User: A tryptophan sits on the strand that borders this site on a MaoC-like domain-containing protein from Actinomycetes. How does my 64-residue minibinder meet that surface?

Target: MFDQHLSVGDFRESTGRTVSESDLGTWAGLVHDYTRLHFDKAHMAGSPFERPIAHGYIALNWTIGLMFPDHAAWYAPDGADLARRWSDVRFLAPVFVGDTLTCRRTVTAVAAEEVHFSVQMTKQDDTVVLTGTEVLGSGSKKVN

Starting binder: GVATLDLEYVIGKSGEVVLLSASAKDADGKDVLIDVKIQASPLRNAKGHPVAAIIFIRDLDLDN

The two are predicted to dock like this:
Amino acid sequence: MFDQHLSVGDFRESTGRTVSESDLGTWAGLVHDYTRLHFDKAHMAGSPFERPIAHGYIALNWTIGLMFPDHAAWYAPDGADLARRWSDVRFLAPVFVGDTLTCRRTVTAVAAEEVHFSVQMTKQDDTVVLTGTEVLGSGSKKVN
Amino acid sequence: GVATLDLEYVIGKSGEVVLLSASAKDADGKDVLIDVKIQASPLRNAKGHPVAAIIFIRDLDLDN
């Protein structure tokens, strides 16, 4: 299945999306995280970051959102149950409102029932803010 | 804060999501408590099957 359409070294790169204050507000409302780190400019002015930072988990979720509609036909054309594993997700640099994020997903291993991606999120200045390993597996063998 | 994250889950055909494992560590490798909720996202393939999930995460010991 996966190895009929994908080869090691294949990649996709998203268009950019600029992080807005409303993106932080929407995330905070969904997860109930209004921590001063993300919203209190006066508090953060005295911090090493000098201003509020985005929730790191926004960048993780945007690894999917930035890739649509390009994802569906590329690696999961059948739409079967997918087991998904993220390992070694690293949050490497702060993201600020006004930063533009771009995602790159590269195939690092592929078999009939499983594909491994190296996932990278970068800012407009090529700073890497997030990396991780994403493994997609067919759920069909799990006696669904 | 969180420096690394490991996460495993399954998305069913009807859109149900089962979280199988989650762990987070700080820069020193110390465990960080997190609350993870995963829901099928509206992102579906041409056949209408869910191919992604929205992952809602907050740190439970993030009193920084």

Reply: The binder's first strand pairs, backbone to backbone, with the target stretch from L82 to F91, which includes that tryptophan, W86. Its fourth strand lies against target helices carrying V31, Y57 and N61. All structures and binding changes here are computed, and none is confirmed by measurement.

User: Binder F56, on the fourth strand, rests against target W27, L30 and V31. Suppose F to L at position 56 is introduced. What happens to binding?

Reply: It is predicted to weaken greatly, with no reliable bound arrangement. Leucine is still hydrophobic, but probably cannot cover this helical patch as the broad ring does. F56 stays.

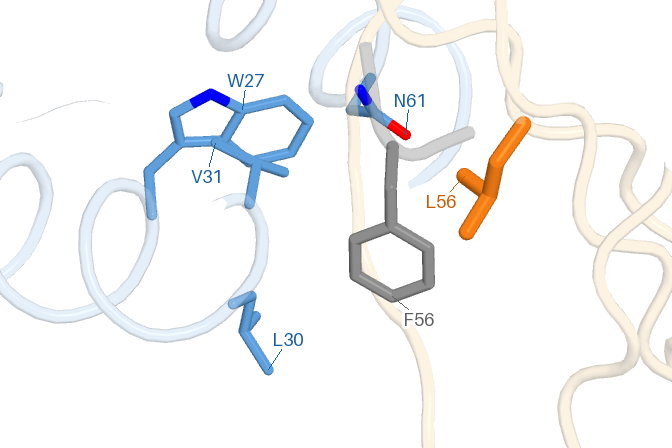
F to L at position 56 is overlaid on the earlier pose, with the old side chain gray, the new one orange, and target residues including W27, L30 and V31 blue. These views use one predicted model apiece and draw its polar contacts as dashes; the text goes by what most predictions agree on, which may be fewer bonds.

User: Binder loop residue H49 touches target G79 and hydrogen-bonds to its backbone. Can I order H to S at position 49 without losing binding?

Reply: No, predicted binding drops sharply, and the complex becomes uncertain. Serine can form hydrogen bonds, but may be too short to reach that target loop. H49 stays.

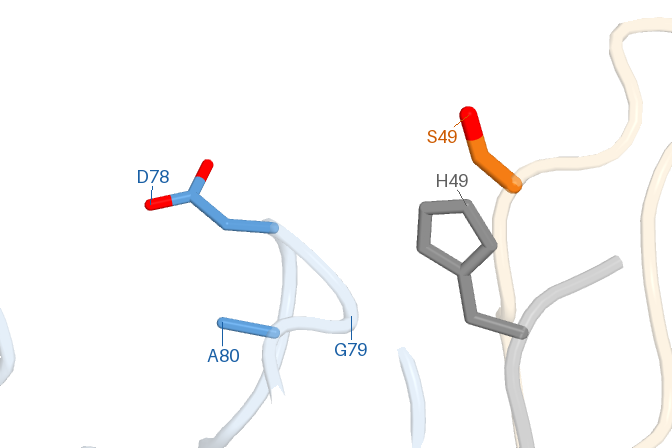
H to S at position 49 is overlaid on the earlier pose beside target D78, G79 and A80.

User: Binder I11 pairs with the backbone of target L82, while binder D59 touches and hydrogen-bonds to target Y57. After I to H at position 11 and D to M at position 59, does binding go down?

Reply: Yes, steeply in the prediction, and no dependable placement emerges. Methionine gives up the hydrogen-bonding carboxylate, and histidine brings polarity beside a target leucine. Either could be responsible, and neither is kept.

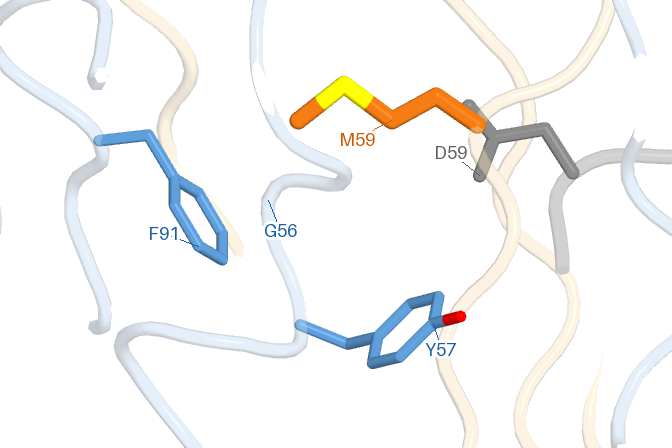
D to M at position 59 appears with target G56, Y57 and F91.

User: Binder R58 lies against target V31 and hydrogen-bonds to the backbone of H32. Tell me plainly whether R to F at position 58 helps or harms.

Reply: It harms predicted binding badly, leaving no convincing complex. A phenyl ring cannot donate a hydrogen bond, which may be what this spot needs. R58 stays.

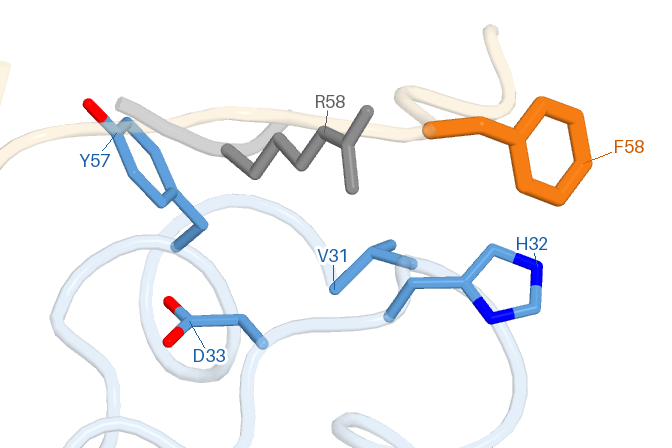
R to F at position 58 is overlaid on the earlier pose near target V31, H32 and D33.

User: Binder Y9 meets target R84 through backbone pairing, packing and further hydrogen bonding. Rank Y to N at position 9 against the best design so far.

Reply: The best design so far, still the starting one, is predicted to bind much more strongly. The variant cannot be placed reliably, perhaps because asparagine offers little surface for the long arginine side chain to lie on.

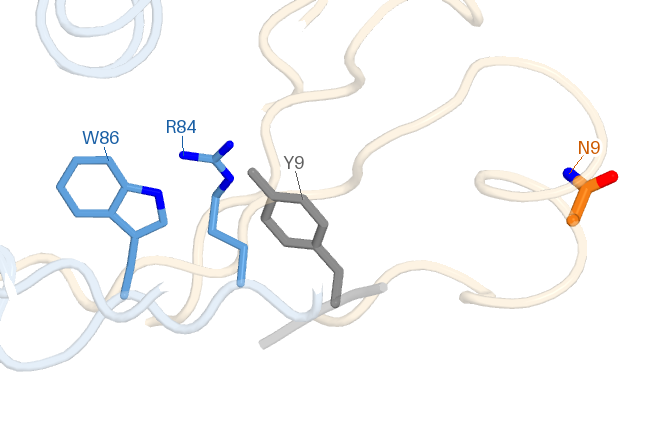
Y to N at position 9 is overlaid on the earlier pose beside target R84 and W86.

User: Binder D6 touches target S87 and hydrogen-bonds to the D88 backbone. Binder K13 touches target D81 and bonds to it through its own backbone. Say whether D to L at position 6 with K to R at position 13 raises binding.

Reply: It doesn't; computed binding falls a long way, without a trustworthy pose. Losing aspartate's polar contact is a plausible cause, but this trial cannot separate the mutations. Both are dropped.

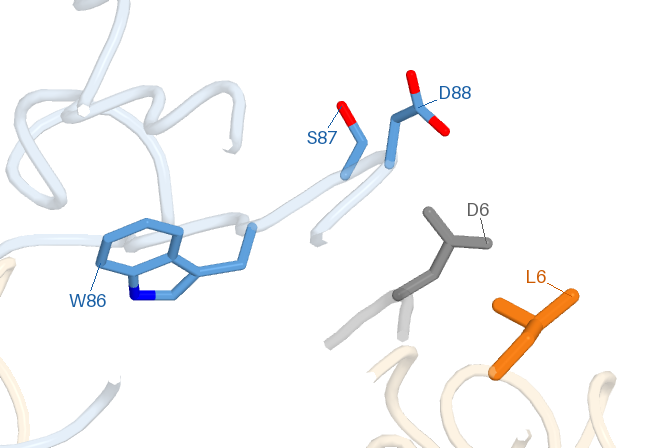
D to L at position 6 is overlaid on the earlier pose near target W86, S87 and D88.

User: Binder E8 rests on target R85, and binder D59 bonds to target Y57. Suppose E to Y at position 8 and D to E at position 59 go in together. What happens?

Reply: Binding is expected to improve. Y8 lies against R85, and E59 keeps both packing and hydrogen bonding with Y57. Elsewhere, binder V10 gains contact with target D81, and binder V51 with target H71. Binder L5 loses its packing with target V89, F56 its packing with target W27, and Y9 its extra hydrogen bond to target R84.

An aromatic ring against arginine may be favorable, though neither mutation is tested alone here. The pair is carried forward as the best design so far.

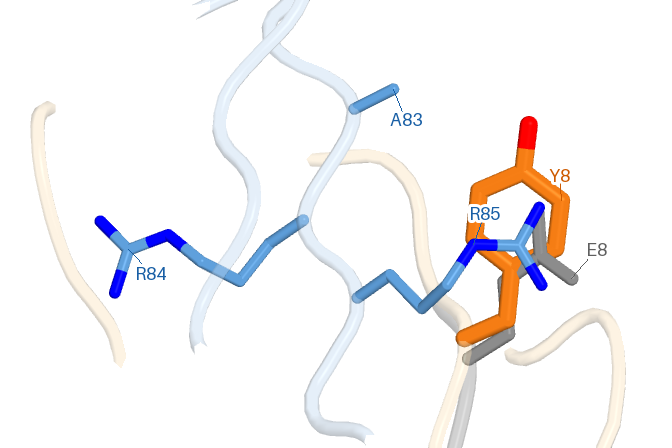
E to Y at position 8 appears with target A83, R84 and R85.

User: Binder V51 touches target H71, and its backbone bonds to target R84. Binder F56 still covers target L30 and V31. Can I order V to E at position 51 with F to K at position 56 without losing binding?

Reply: No, a large loss is predicted, and the binder's position becomes unclear. Burying charges against largely nonpolar surfaces is probably costly, although each mutation's share is unknown. Neither is kept.

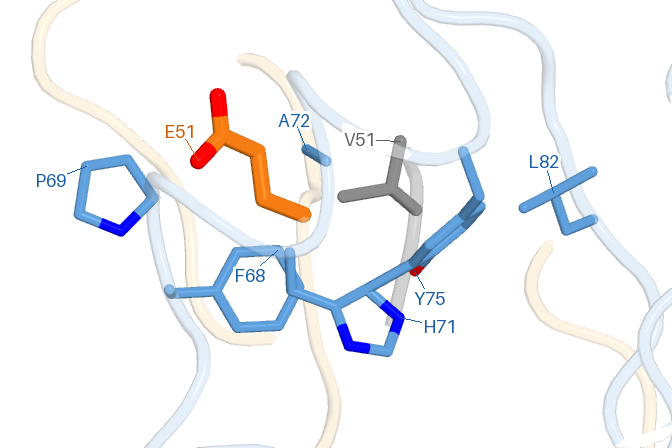
V to E at position 51 appears with target F68, H71, Y75 and L82.

User: In the best design so far, binder H49 has no persistent target contact. After H to R at position 49, does binding go down?

Reply: No, predicted binding stays about level. R49 hydrogen-bonds to the backbone of target A80, while binder V51 loses contact with target H71. Arginine may have the reach that serine lacks, though those trials start from different designs. H49 stays.

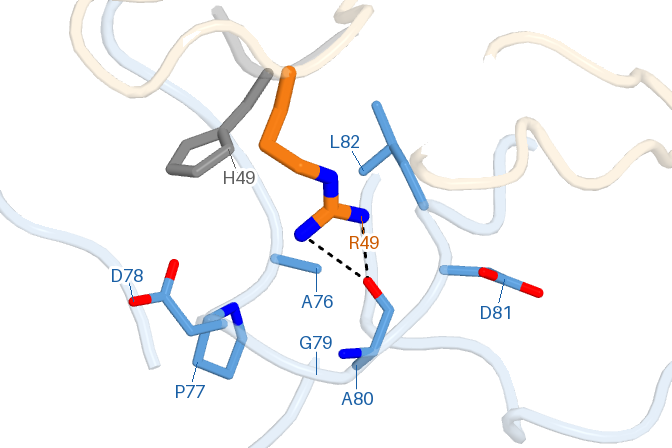
H to R at position 49 appears beside the target stretch from A76 to L82.

User: Binder L7 pairs with the backbone of target W86. Does L to I at position 7 help or harm?

Reply: Neither, really, according to the prediction. I7 keeps the same pairing, which presumably works equally well with either of these similar side chains. L7 stays.

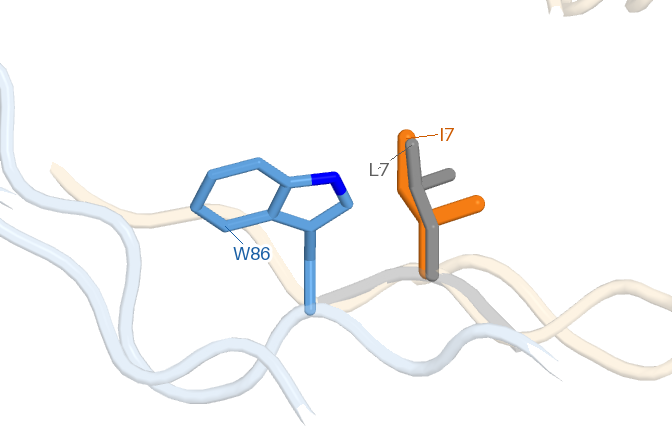
L to I at position 7 appears beside target W86.

User: Binder E16, on the second strand, makes no lasting contact with the target. How does E to D at position 16 rank against the best design so far?

Reply: They look equivalent in predicted binding. D16 has no lasting contact either, so shortening the side chain while keeping its charge probably matters little. E16 stays.

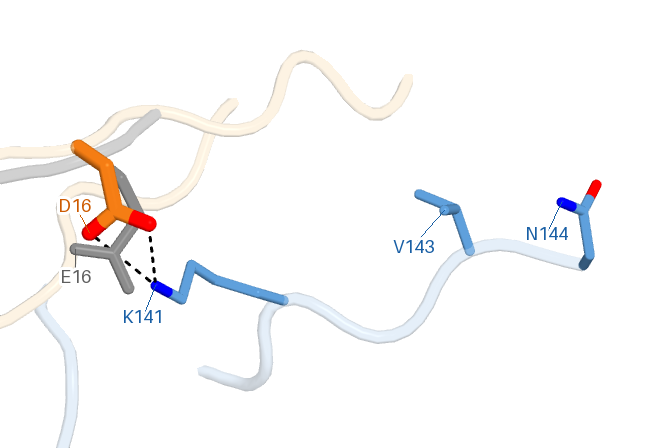
E to D at position 16 appears with target K141, V143 and N144.

User: Binder I11 now packs against target L82 as well as pairing with its backbone. Say whether I to L at position 11 raises binding.

Reply: It doesn't; it lowers predicted binding. L11 keeps the pairing but loses the packing, and binder V10 and V51 lose contact with target D81 and H71 respectively.

There are gains too: binder L7 packs against target W86, Y9 regains its hydrogen bond to target R84, and binder K47 forms a salt bridge with target D78. These apparently do not compensate, suggesting that isoleucine's branching near the backbone suits this strand position better. I11 stays.

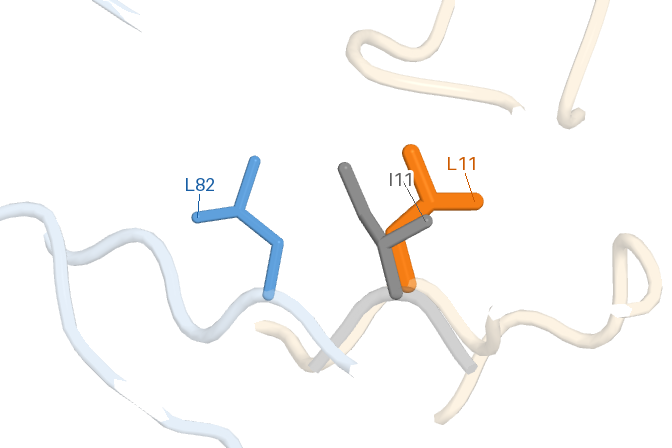
I to L at position 11 appears beside target L82.

User: Binder Y9 pairs with and lies along target R84, while binder A53 only grazes target N61 and I64. Suppose Y to Q at position 9 and A to W at position 53 are introduced. What happens?

Reply: Binding is predicted to weaken severely, with no credible docked structure. Losing the ring at position 9 may hurt as it seems to with asparagine, and tryptophan may crowd the target helix. The effects cannot be separated, and both mutations are dropped.

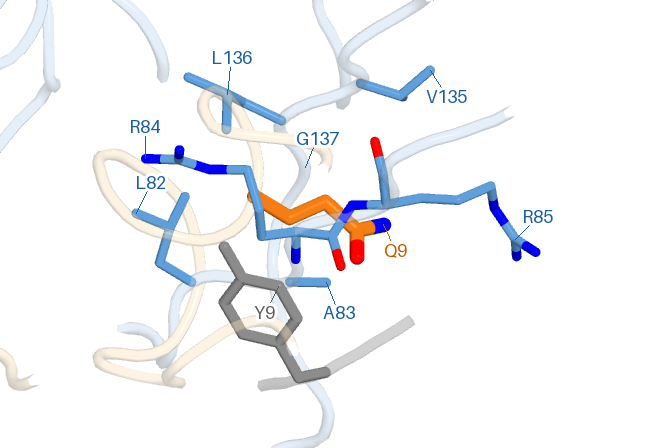
Y to Q at position 9 is overlaid on the earlier pose near target L82, A83, R84 and R85.

User: Binder I55 contacts target N61 through a hydrogen bond from its own backbone. Can I order I to Y at position 55 without losing binding?

Reply: Yes, binding is predicted to improve. Y55 keeps that bond, packs against target L60 and N61, and hydrogen-bonds to target W86. Binder L7 also gains packing with W86, and Y9 recovers its hydrogen bond to target R84.

Tyrosine probably fits because its ring fills space beside the helix while its hydroxyl reaches the tryptophan. This becomes the best design so far.

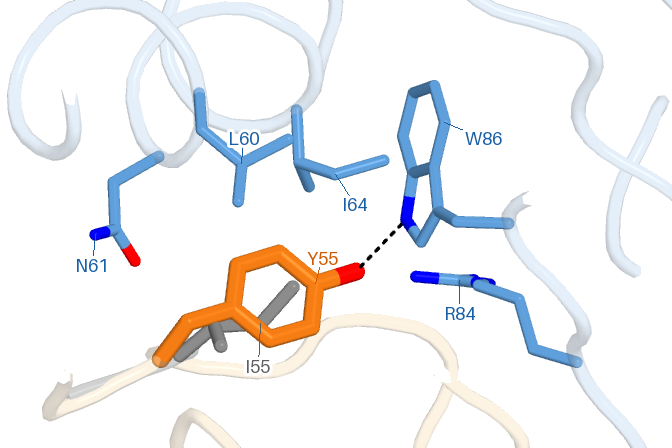
I to Y at position 55 appears with target L60, N61, I64 and W86.

User: Binder E59 touches and hydrogen-bonds to target Y57. After E to D at position 59, restoring the starting residue, does binding go down?

Reply: No, predicted binding goes up instead, and D59 is carried forward. It makes the same kinds of contact with Y57, so the contacts do not explain the gain. A shorter side chain may be easier to hold in place. This also hints that Y8 drives the gain in the earlier paired trial, although that design lacks Y55.

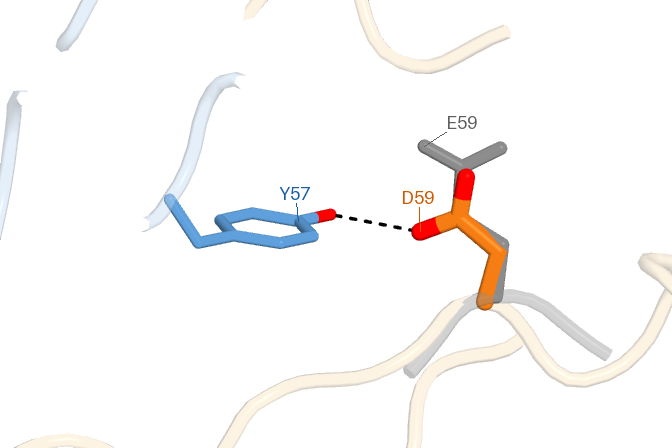
E to D at position 59 appears beside target Y57.

User: Binder L7 pairs with and packs against target W86. Binder Y55 now nestles among target L60, N61, I64 and W86, with hydrogen bonds to N61 and W86. Tell me plainly whether L to V at position 7 with Y to T at position 55 helps or harms.

Reply: It harms predicted binding. Both positions keep only their backbone hydrogen bonds. Binder F56 regains target W27, but binder I11, N45 and V51 lose packing with target L82, A72 and H71 respectively. The smaller side chains probably leave the space around W86 underfilled, though neither can be blamed alone. Neither is kept.

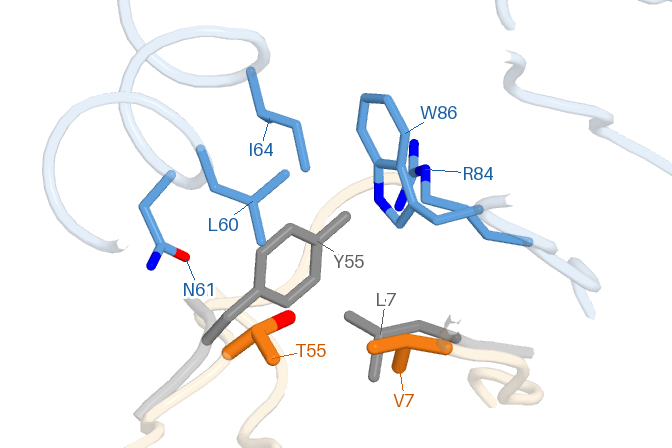
Y to T at position 55 and L to V at position 7 appear with target L60, N61, I64 and W86.

User: Which design is best overall?

Reply: The one carrying E to Y at position 8 and I to Y at position 55, with position 59 back at D. It is predicted to bind far better than the start, and its interface is modelled with confidence.

Final binder: GVATLDLYYVIGKSGEVVLLSASAKDADGKDVLIDVKIQASPLRNAKGHPVAAIYFIRDLDLDN

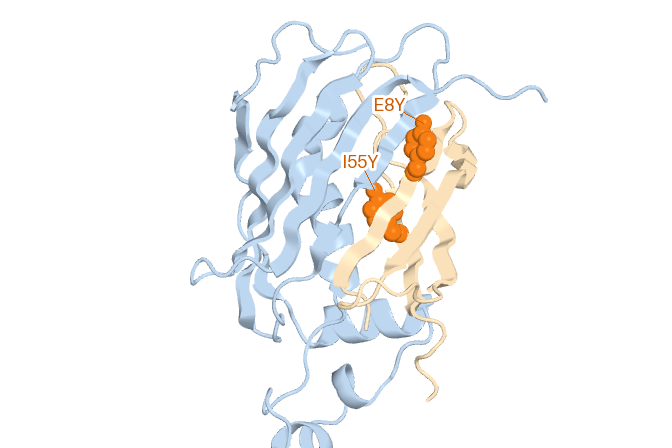
The whole final complex shows the target in pale blue and the binder in pale orange, with side chains that differ from the start as orange spheres.

User: What does this target want from a binder?

Reply: The predictions favor a strand paired along target L82 to F91, with side chains that add packing. Binder position 7 accepts leucine or isoleucine beside target W86, while position 11 prefers isoleucine against target L82. Tyrosine at position 9, and probably at 8, suits target R84 and R85.

On the fourth strand, they favor tyrosine at 55 to bridge the target's helix and W86, and phenylalanine at 56 over target L30 and V31. Arginine at 58 reaches the target H32 backbone, and aspartate at 59 is preferred to glutamate against target Y57. Loop position 49 tolerates histidine or arginine.

They argue against removing the rings at binder positions 9 and 56, and against leucine at 11, serine at 49 or phenylalanine at 58. With less certainty, because these mutations come in pairs, they also discourage charges at 51 and 56, tryptophan at 53, hydrophobic replacements for D6 and D59, and shrinking positions 7 and 55 together.